Substitutions in an antibody Fv modelled against Protein L

The target is Protein L from Pseudomonadota, possibly a single domain of it: MAQYKHGNFLHKSDHSEYDKKYSPGTEAPNPGIYRCVSCGDEIGIAKGHVLPPQNHHQHAPGAGKIEWQLVVFAQQRK

The starting Fv has these heavy and light variable domains: VH: QVQLKESGPGLVAPSQSLSITCTVSGFSLTSYDVHWVRQPPGKGLEWLGVIYSDGGTGYNSALMSRLSINRDNSKSQVFLKLNSLQTDDTAIYYCAREGGYDYFGLLYWGQGTLVTVSA VL: DIQMTQSPASLSASVGETVTITCRASENGYKLYAWYQHKQGKSPQLLVYNAYKLAEGVPSRFSGSGSGTQFSLKINSLQPEDFGSYYCQHIYYKSWTFGGGTKLEIK

The two are predicted to dock like this:
């Protein structure tokens, strides 16, 4: 699970986007940290970049398909 | 510059084991995934397997009982081993590197090495 | 396991023509498709990655497209150097399956 130190820089959100699951090969609709629902591994990805088919290590036997779920939305300054 | 080069035995007898070495330069094996692909004479490309940057592996399900992929990061080498060779294992064997983040394709290829399995 | 069907298996066309090669996958791969050119005696060359993006140095007459389970490579204005074999690839965790290939012959 992702670690943080300064929780006052993070805002808790109940937005339904955090509930969505995306297949590998889809373009990330939001930039941020995503979690594989099957193994719990996490990646950082930019908006519009392709969610990967792997997270650079082997899933445990019996693990389900890779699906990516948004954990932290990265708000970019313009 | 990224380079990959295969080194294999050329001719091998049936029932023996095949060992091929892929020597890489221009990148770290801990940063990129390396794949093995072969092409039998007159046939198409066949994906064999991958060694991931973290050292995990994945294999073609049709070959996984006979196939292993290992590496030595300090020597910049990836190793393919295929046991219990048959004549239909005759092919040109390639190693290849992925493009990486948001670049899903085999971008850099070695020159290939022909392996003939013959009695 | 993912099943890949590439068509046509062979194709003849004249210089200047436009051709399309198609792959169908048994499951939707979204953007996780690639296309390769393989000329006899040479290593395969990546043409298209992430379904539609051209690899560096690949001429703009090549393009990738697709939706759902069907993906295509289009070659506009064929050149003599375009003859050879073409392969699609579906990319999934532990399964980087190639299509059966298309031999392209220039008339």
């Amino acid at each position: 699970m992702a670690q943080y130190k300064h929780g006052n820089f993070l805002h808790k959100s109940d937005h339904s986007e955090y509930d969505k699951k995306y297949s590998p090969g889809t373009e990330a609709p939001n930039p941020g940290i995503y979690r594989c629902v099957s193994c719990g591994d996490e990646i950082g990805i930019a908006k519009g970049h392709v969610l990967p088919p792997q997270n650079h290590h082997q899933h445990a036997p019996g693990a389900g398909k890779i699906e990516w779920q948004l954990v932290v939305f990265a708000q970019q300054r313009k | 510059q990224v380079q990959l080069k295969e080194s294999g035995p050329g001719l091998v007898a049936p029932s023996q084991s095949l060992s091929i070495t892929c020597t890489v330069s221009g990148f770290s094996l801990t940063s990129y995934d390396v794949h093995w692909v072969r092409q039998p004479p007159g046939k198409g490309l066949e994906w064999l397997g991958v060694i991931y940057s973290d050292g995990g592996t994945g294999y073609n399900s049709a070959l996984m009982s006979r196939l292993s992929i290992n590496r030595d990061n300090s020597k910049s080498q990836v190793f393919l081993k295929l046991n219990s060779l048959q004549t239909d294992d005759t092919a040109i064997y390639y190693c290849a590197r992925e493009g990486g983040y948001d670049y899903f394709g085999l971008l850099y290829w070695g020159q290939g090495t022909l392996v003939t399995v013959s009695a | 396991d993912i099943q890949m069907t590439q068509s046509p298996a062979s194709l003849s066309a004249s210089v200047g023509e436009t051709v399309t090669i198609t792959c169908r996958a048994s499951e939707n791969g979204y953007k996780l498709y690639a296309w390769y050119q393989h000329k006899q005696g040479k290593s395969p060359q990546l043409l298209v990655y992430n379904a539609y993006k051209l690899a560096e140095g690949v001429p703009s007459r090549f393009s990738g497209s697709g939706s759902g389970t069907q993906f295509s490579l289009k070659i506009n204005s064929l050149q003599p150097e375009d003859f050879g074999s073409y392969y699609c690839q579906h990319i999934y965790y532990k399964s980087w399956t190639f299509g059966g290939g298309t031999k392209l012959e220039i008339k």

The site combines strand residues (Gly25 to Glu27, Gly44, Ile45, His49 to Leu51) with loop residues (Ser23, Pro24, Ala46, Pro52 to His59, Lys65, Ile66). Antibody residues are marked heavy or light and numbered sequentially along each chain; unmarked residues are the target's. All structures and effects here are computed predictions, and real binding may differ. Each mutant is built on, and compared with, the current lead, initially the starting Fv.

1. Does binding get worse or better with light Ile91Thr? Much worse, most likely. The CDR-L3 isoleucine rests against Pro53, and with threonine the model cannot place the antibody reliably. A smaller, polar side chain may be a poor partner for proline's nonpolar ring.

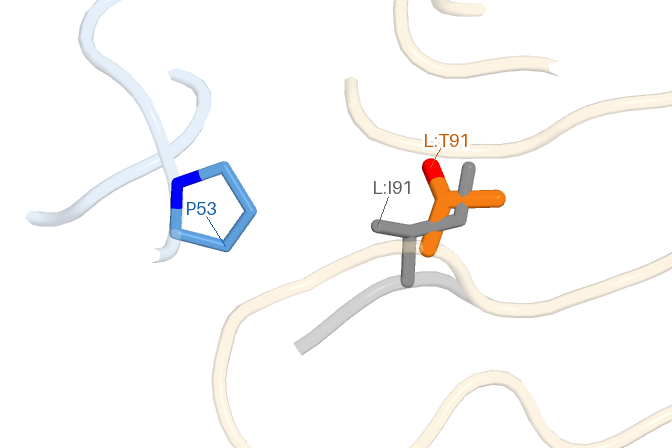
Light Ile91Thr overlaid on the lead's pose near Pro53, with the old side chain gray, the new one orange and target residues blue. The close-ups each come from a single predicted structure, whose polar contacts are dashed; the description keeps to bonds found in a majority of the models.

2. Is heavy Phe104Leu likely to hurt the interaction? Yes, it probably hurts badly. This CDR-H3 phenylalanine lies against Val50, Pro52 and Pro53, whereas the mutant has no dependable docking. Leucine is also hydrophobic, so the missing ingredient may be the broad aromatic face, which suits prolines.

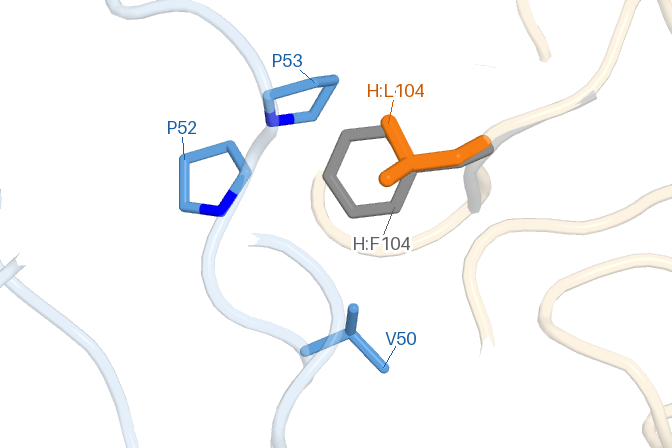
Heavy Phe104Leu overlaid on the lead's pose, beside Val50, Pro52 and Pro53.

3. What's the likely effect of light Tyr92Leu? A large predicted loss in binding. The CDR-L3 tyrosine only grazes Pro53, Lys65 and Ile66, yet leucine leaves the binding arrangement uncertain. Such faint contacts do not explain so big a drop.

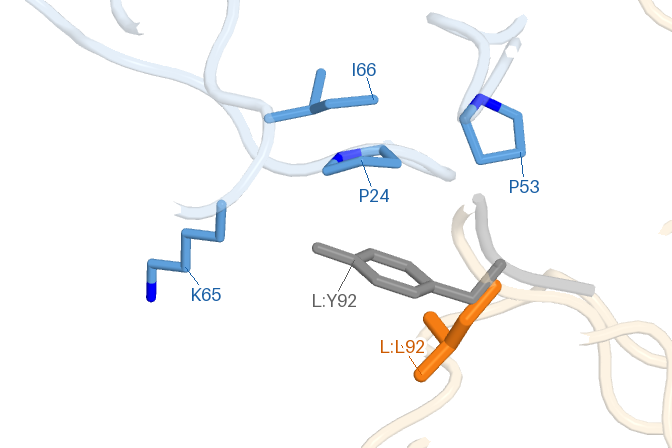
Light Tyr92Leu with Pro24, Pro53, Lys65 and Ile66.

4. Does light Tyr92Trp weaken or strengthen binding? It most likely weakens it. Again the model settles on no reliable complex, though the penalty is smaller than with leucine. An aromatic ring may partly replace tyrosine, whose particular shape or hydroxyl could also matter.

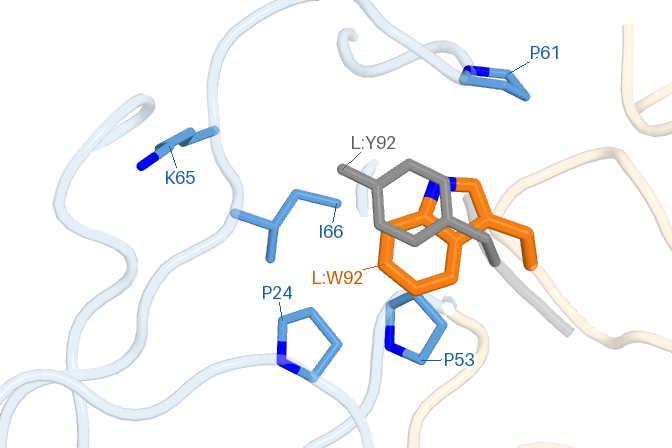
Light Tyr92Trp with Pro24, Pro53, Pro61, Lys65 and Ile66.

5. Is heavy Phe104Tyr/light Tyr52Asp likely to hurt the interaction? No, it should help. Heavy Tyr104 keeps the ring against Val50, Pro52 and Pro53 and adds a hydrogen bond to the Val50 backbone. In CDR-L2, light Asp52 gives up tyrosine's hydrogen bond to target Glu27 and finds no lasting contact. Elsewhere, heavy Ser53 gains a hydrogen bond to His56, and light Leu32 loses touch with Val50. The added hydroxyl is a plausible benefit, but neither substitution is tested alone. Both carry forward in the new lead.

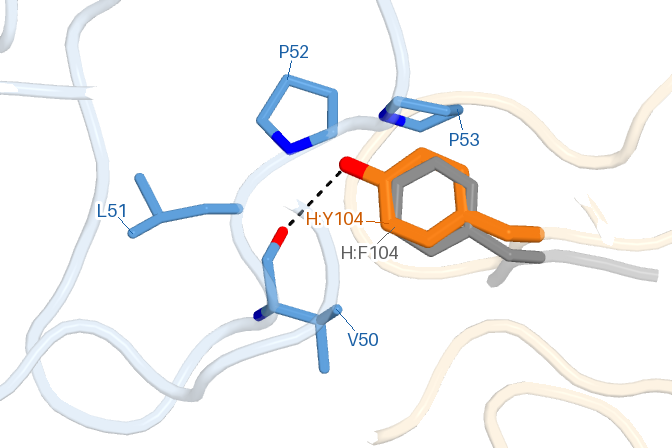
Heavy Phe104Tyr with Val50, Leu51, Pro52 and Pro53.

6. What should we expect from heavy Glu98Val? Likely a steep loss in binding. The CDR-H3 glutamate only brushes His56, but with valine the antibody's position becomes uncertain. A short, nonpolar branch may remove a polar partner for histidine or disturb the loop; the faint contact cannot tell us which.

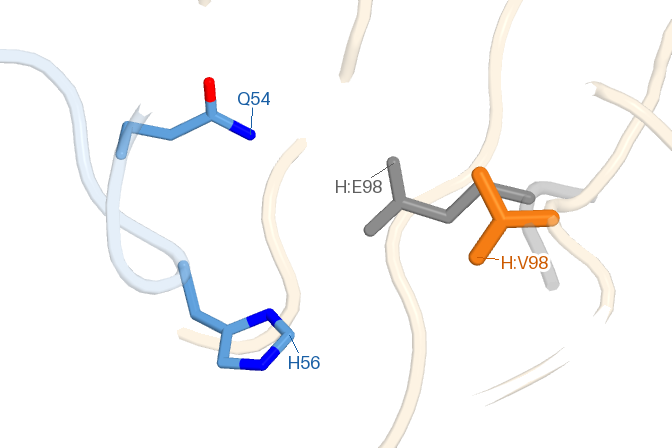
Heavy Glu98Val overlaid on the lead's pose, near Gln54 and His56.

7. Does binding get worse or better with heavy Asp102Ser/Leu107Pro? Far worse, most likely. Heavy Ser102 preserves aspartate's contact with His49 and its hydrogen bond to the Val50 backbone, and neither residue at heavy 107 holds a contact. However, heavy Tyr52 leaves Gln58 and light Ile91 leaves Pro53. Proline restricts the backbone and might reshape CDR-H3, although the pair's effects cannot be separated.

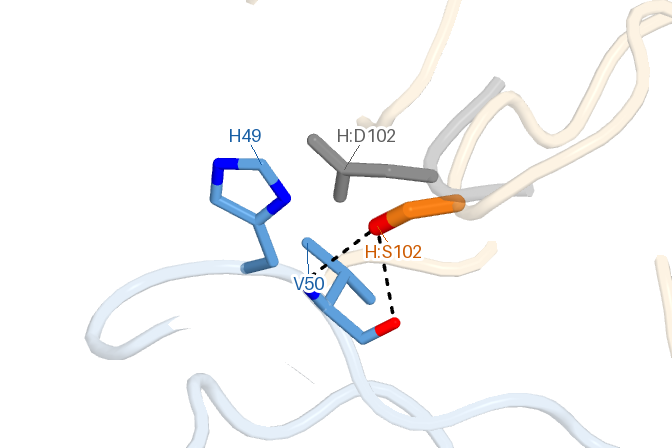
Heavy Asp102Ser with His49 and Val50.

8. Is heavy Asp102Gly/light Leu32Lys likely to hurt the interaction? Yes, severely, according to the prediction. In the lead, heavy Asp102 engages His49 and Val50, while light Leu32 in CDR-L1 nestles against Pro24, Gly25 and Pro53. The mutant cannot be docked with confidence. Glycine may loosen its loop, and lysine brings charge to a largely nonpolar patch; either could be responsible.

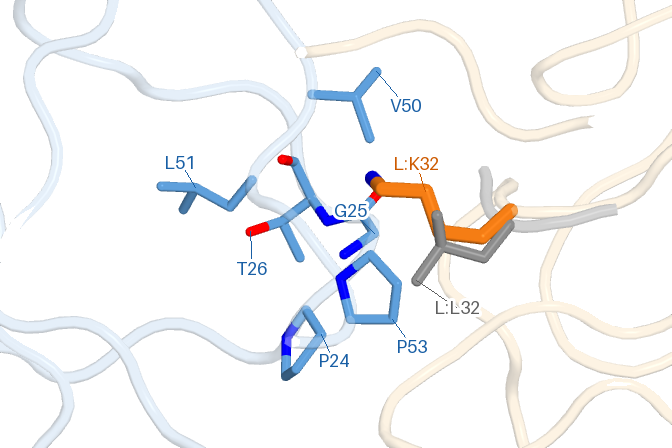
Light Leu32Lys overlaid on the lead's pose, among Pro24, Gly25, Val50 and Pro53.

9. What's the likely effect of heavy Asp33Met/Tyr101Ala? Likely a loss in binding. Heavy Tyr101, in CDR-H3, lies against Ile45 and His49 and hydrogen-bonds to His49 and the Ala46 backbone. Heavy Asp33, in CDR-H1, just reaches His56 in this lead. Neither replacement maintains a contact. Losing the tyrosine looks costlier, but methionine may contribute.

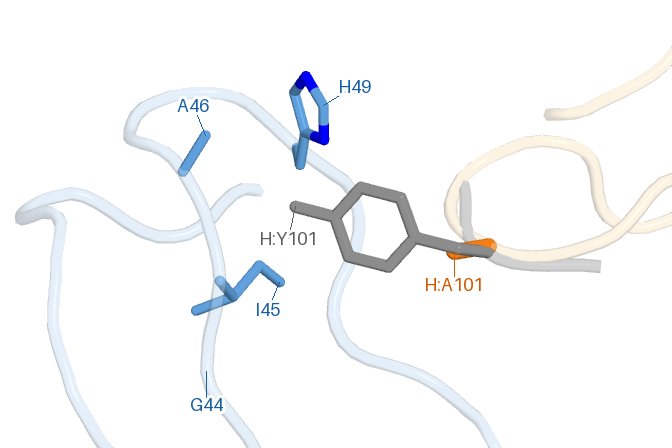
Heavy Tyr101Ala with Gly44, Ile45, Ala46 and His49.

10. Does heavy Asp54Glu/Asp102Asn make binding worse or better? Better, most likely. In CDR-H2, heavy Glu54 stays against His56 and His57 and adds a backbone-to-backbone hydrogen bond with His56. Heavy Asn102 retains aspartate's contacts with His49 and the Val50 backbone, so these apparently need no negative charge. Around His56, heavy Asp33 fits closer and heavy Glu98 gains a hydrogen bond, while heavy Ser53 loses its own. This rearrangement may explain the gain, which belongs to the pair. The mutant becomes the current lead.

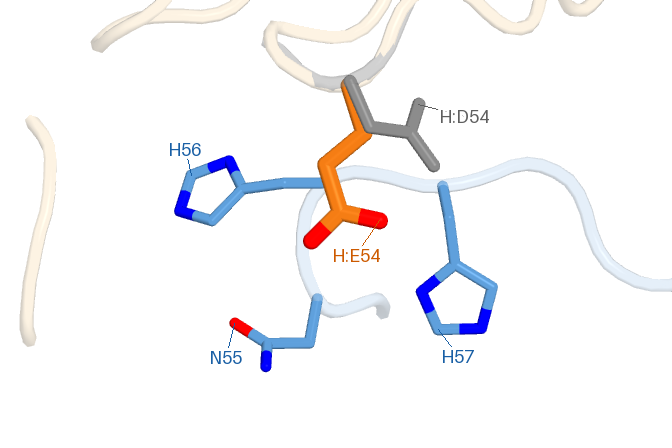
Heavy Asp54Glu with Asn55, His56 and His57.

11. Is heavy Glu98Asn likely to harm the interaction? Yes, it probably does great harm. Asparagine loses glutamate's hydrogen bond to His56 and makes no steady replacement. Heavy Asp33 also lets go of His56, and heavy Tyr52 of Gln58, although heavy Asn102 now touches Val50. Taken with the valine mutant, this suggests that glutamate's length or charge helps organize the region, and that polarity alone is insufficient.

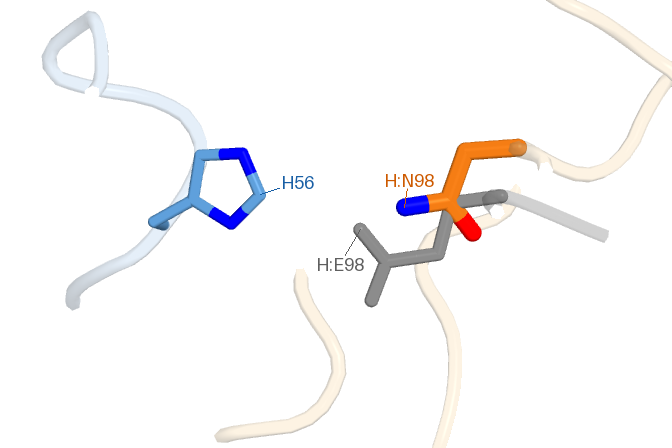
Heavy Glu98Asn with His56.

12. What is light Ile91Ser likely to do? It is expected to reduce binding. Serine scarcely reaches Pro53, where isoleucine sits snugly, and heavy Glu98 loses its hydrogen bond to His56. Both polar replacements thus point to a need for nonpolar bulk. The contacts do not explain why threonine costs more, and the two are made on different leads.

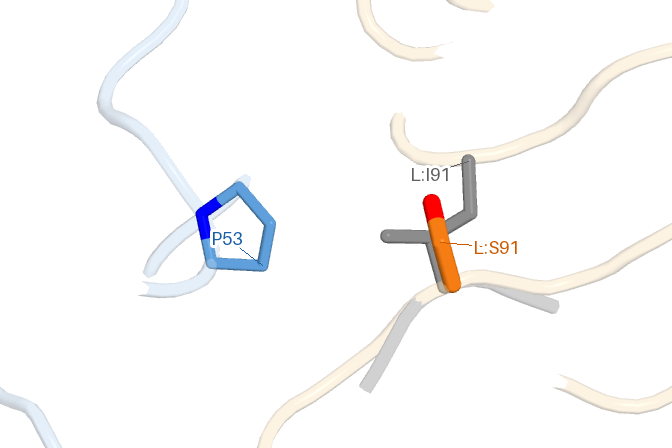
Light Ile91Ser with Pro53.

13. Does binding get worse or better with heavy Glu54Gly/Tyr101Phe? Much worse, the model predicts, and it offers no trustworthy complex. Glycine removes the side chain that lies along His56 and His57. Phenylalanine keeps a ring but lacks the hydroxyl that presumably bonds to His49 and the Ala46 backbone. Either loss, or both, could matter.

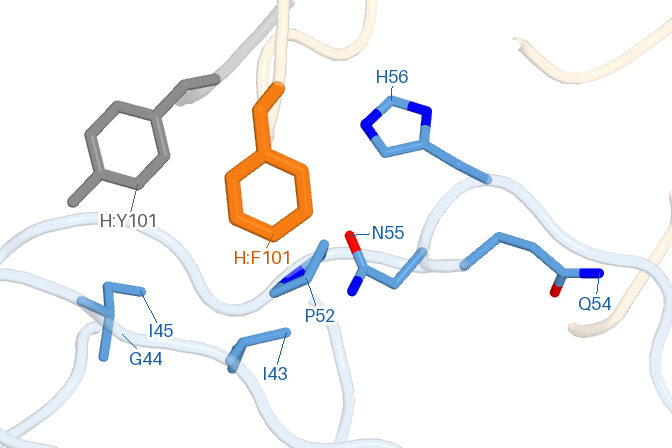
Heavy Tyr101Phe overlaid on the lead's pose, with target residues including Gly44, Ile45, Pro52 and His56.

14. Is heavy Ser31Leu/Tyr101Leu likely to hurt the interaction? Yes, it likely hurts a great deal. Heavy 31, in CDR-H1, has no persistent contact before or after. Heavy Leu101 merely skims Gly44, abandoning tyrosine's hold on Ile45, Ala46 and His49. Heavy Asp33 also loses His56, and heavy Glu54 loses its backbone bond to that residue. Every mutant lacking heavy Tyr101 fares worse, suggesting that ring and hydroxyl work together, though each carries another substitution.

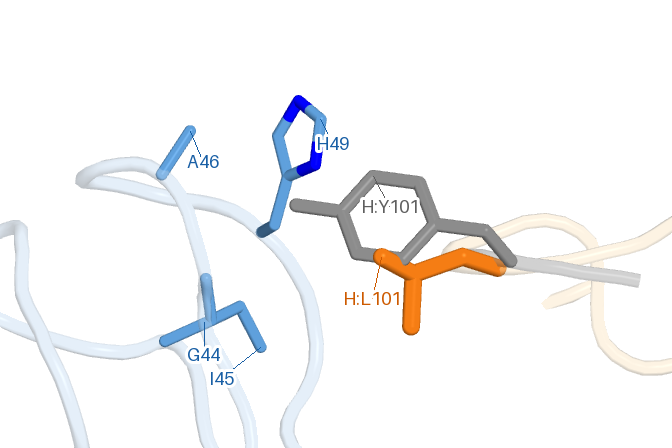
Heavy Tyr101Leu with Gly44, Ile45, Ala46 and His49.

15. What's the likely effect of heavy Tyr52Trp? Likely a gain in binding. The CDR-H2 tryptophan keeps tyrosine's contacts with His56, His57 and Gln58 but drops Gln54. Heavy Glu54 gains a hydrogen bond to His57, light Glu27 forms a salt bridge with Lys65, and light Tyr92 settles against Pro24. Hydrogen bonds from heavy Glu98 to His56 and from the heavy Thr57 backbone to Gln58 disappear. The broader ring may seat this histidine-rich loop better and shift the whole interface a little. This mutant takes the lead.

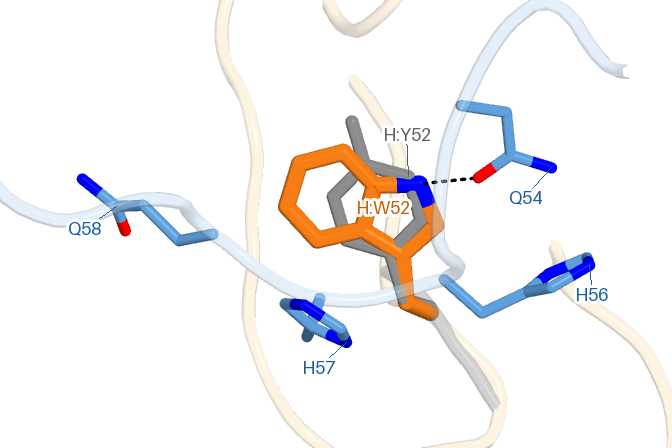
Heavy Tyr52Trp with Gln54, His56, His57 and Gln58.

The best design overall carries heavy Tyr52Trp/Asp54Glu/Asp102Asn/Phe104Tyr and light Tyr52Asp. It is predicted to bind far better than the starting Fv, with a confidently modelled interface.

Its sequences are: VH: QVQLKESGPGLVAPSQSLSITCTVSGFSLTSYDVHWVRQPPGKGLEWLGVIWSEGGTGYNSALMSRLSINRDNSKSQVFLKLNSLQTDDTAIYYCAREGGYNYYGLLYWGQGTLVTVSA VL: DIQMTQSPASLSASVGETVTITCRASENGYKLYAWYQHKQGKSPQLLVYNADKLAEGVPSRFSGSGSGTQFSLKINSLQPEDFGSYYCQHIYYKSWTFGGGTKLEIK

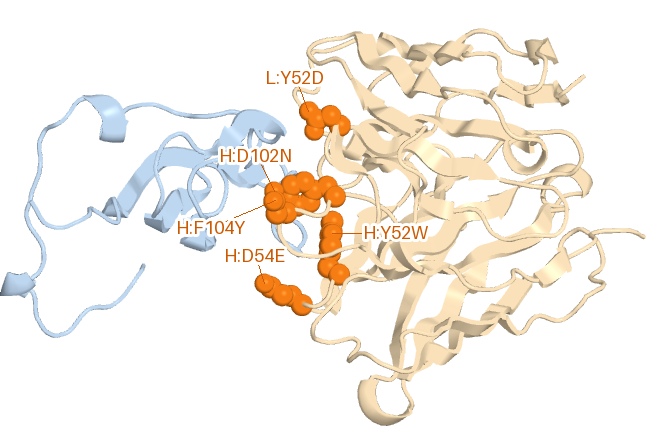
The final complex, with the target pale blue, the antibody pale orange and side chains that differ from the start as orange spheres.

So what does this target want? Around Val50, Pro52 and Pro53, the predictions favor aromatic and nonpolar surfaces: a ring at heavy 104, isoleucine at light 91 and, less certainly, leucine at light 32. They favor tyrosine at light 92, near Pro24 and Ile66, and at heavy 101, facing Ile45, Ala46 and His49. The Val50 backbone offers hydrogen bonds to heavy Tyr104 and to a small polar residue at heavy 102. Light Tyr30, Lys31 and Tyr93 also contribute contacts but remain untested.

For the loop from His56 to Gln58, the models favor tryptophan at heavy 52, flanked by acidic residues at heavy 33, 54 and 98. They argue against trading interface rings for aliphatic side chains, putting small polar residues at light 91 and, tentatively, introducing glycine or proline into these heavy-chain loops. Faint contact is no licence to substitute: light Tyr92 and heavy Glu98 can look marginal, yet every replacement tried weakens predicted binding.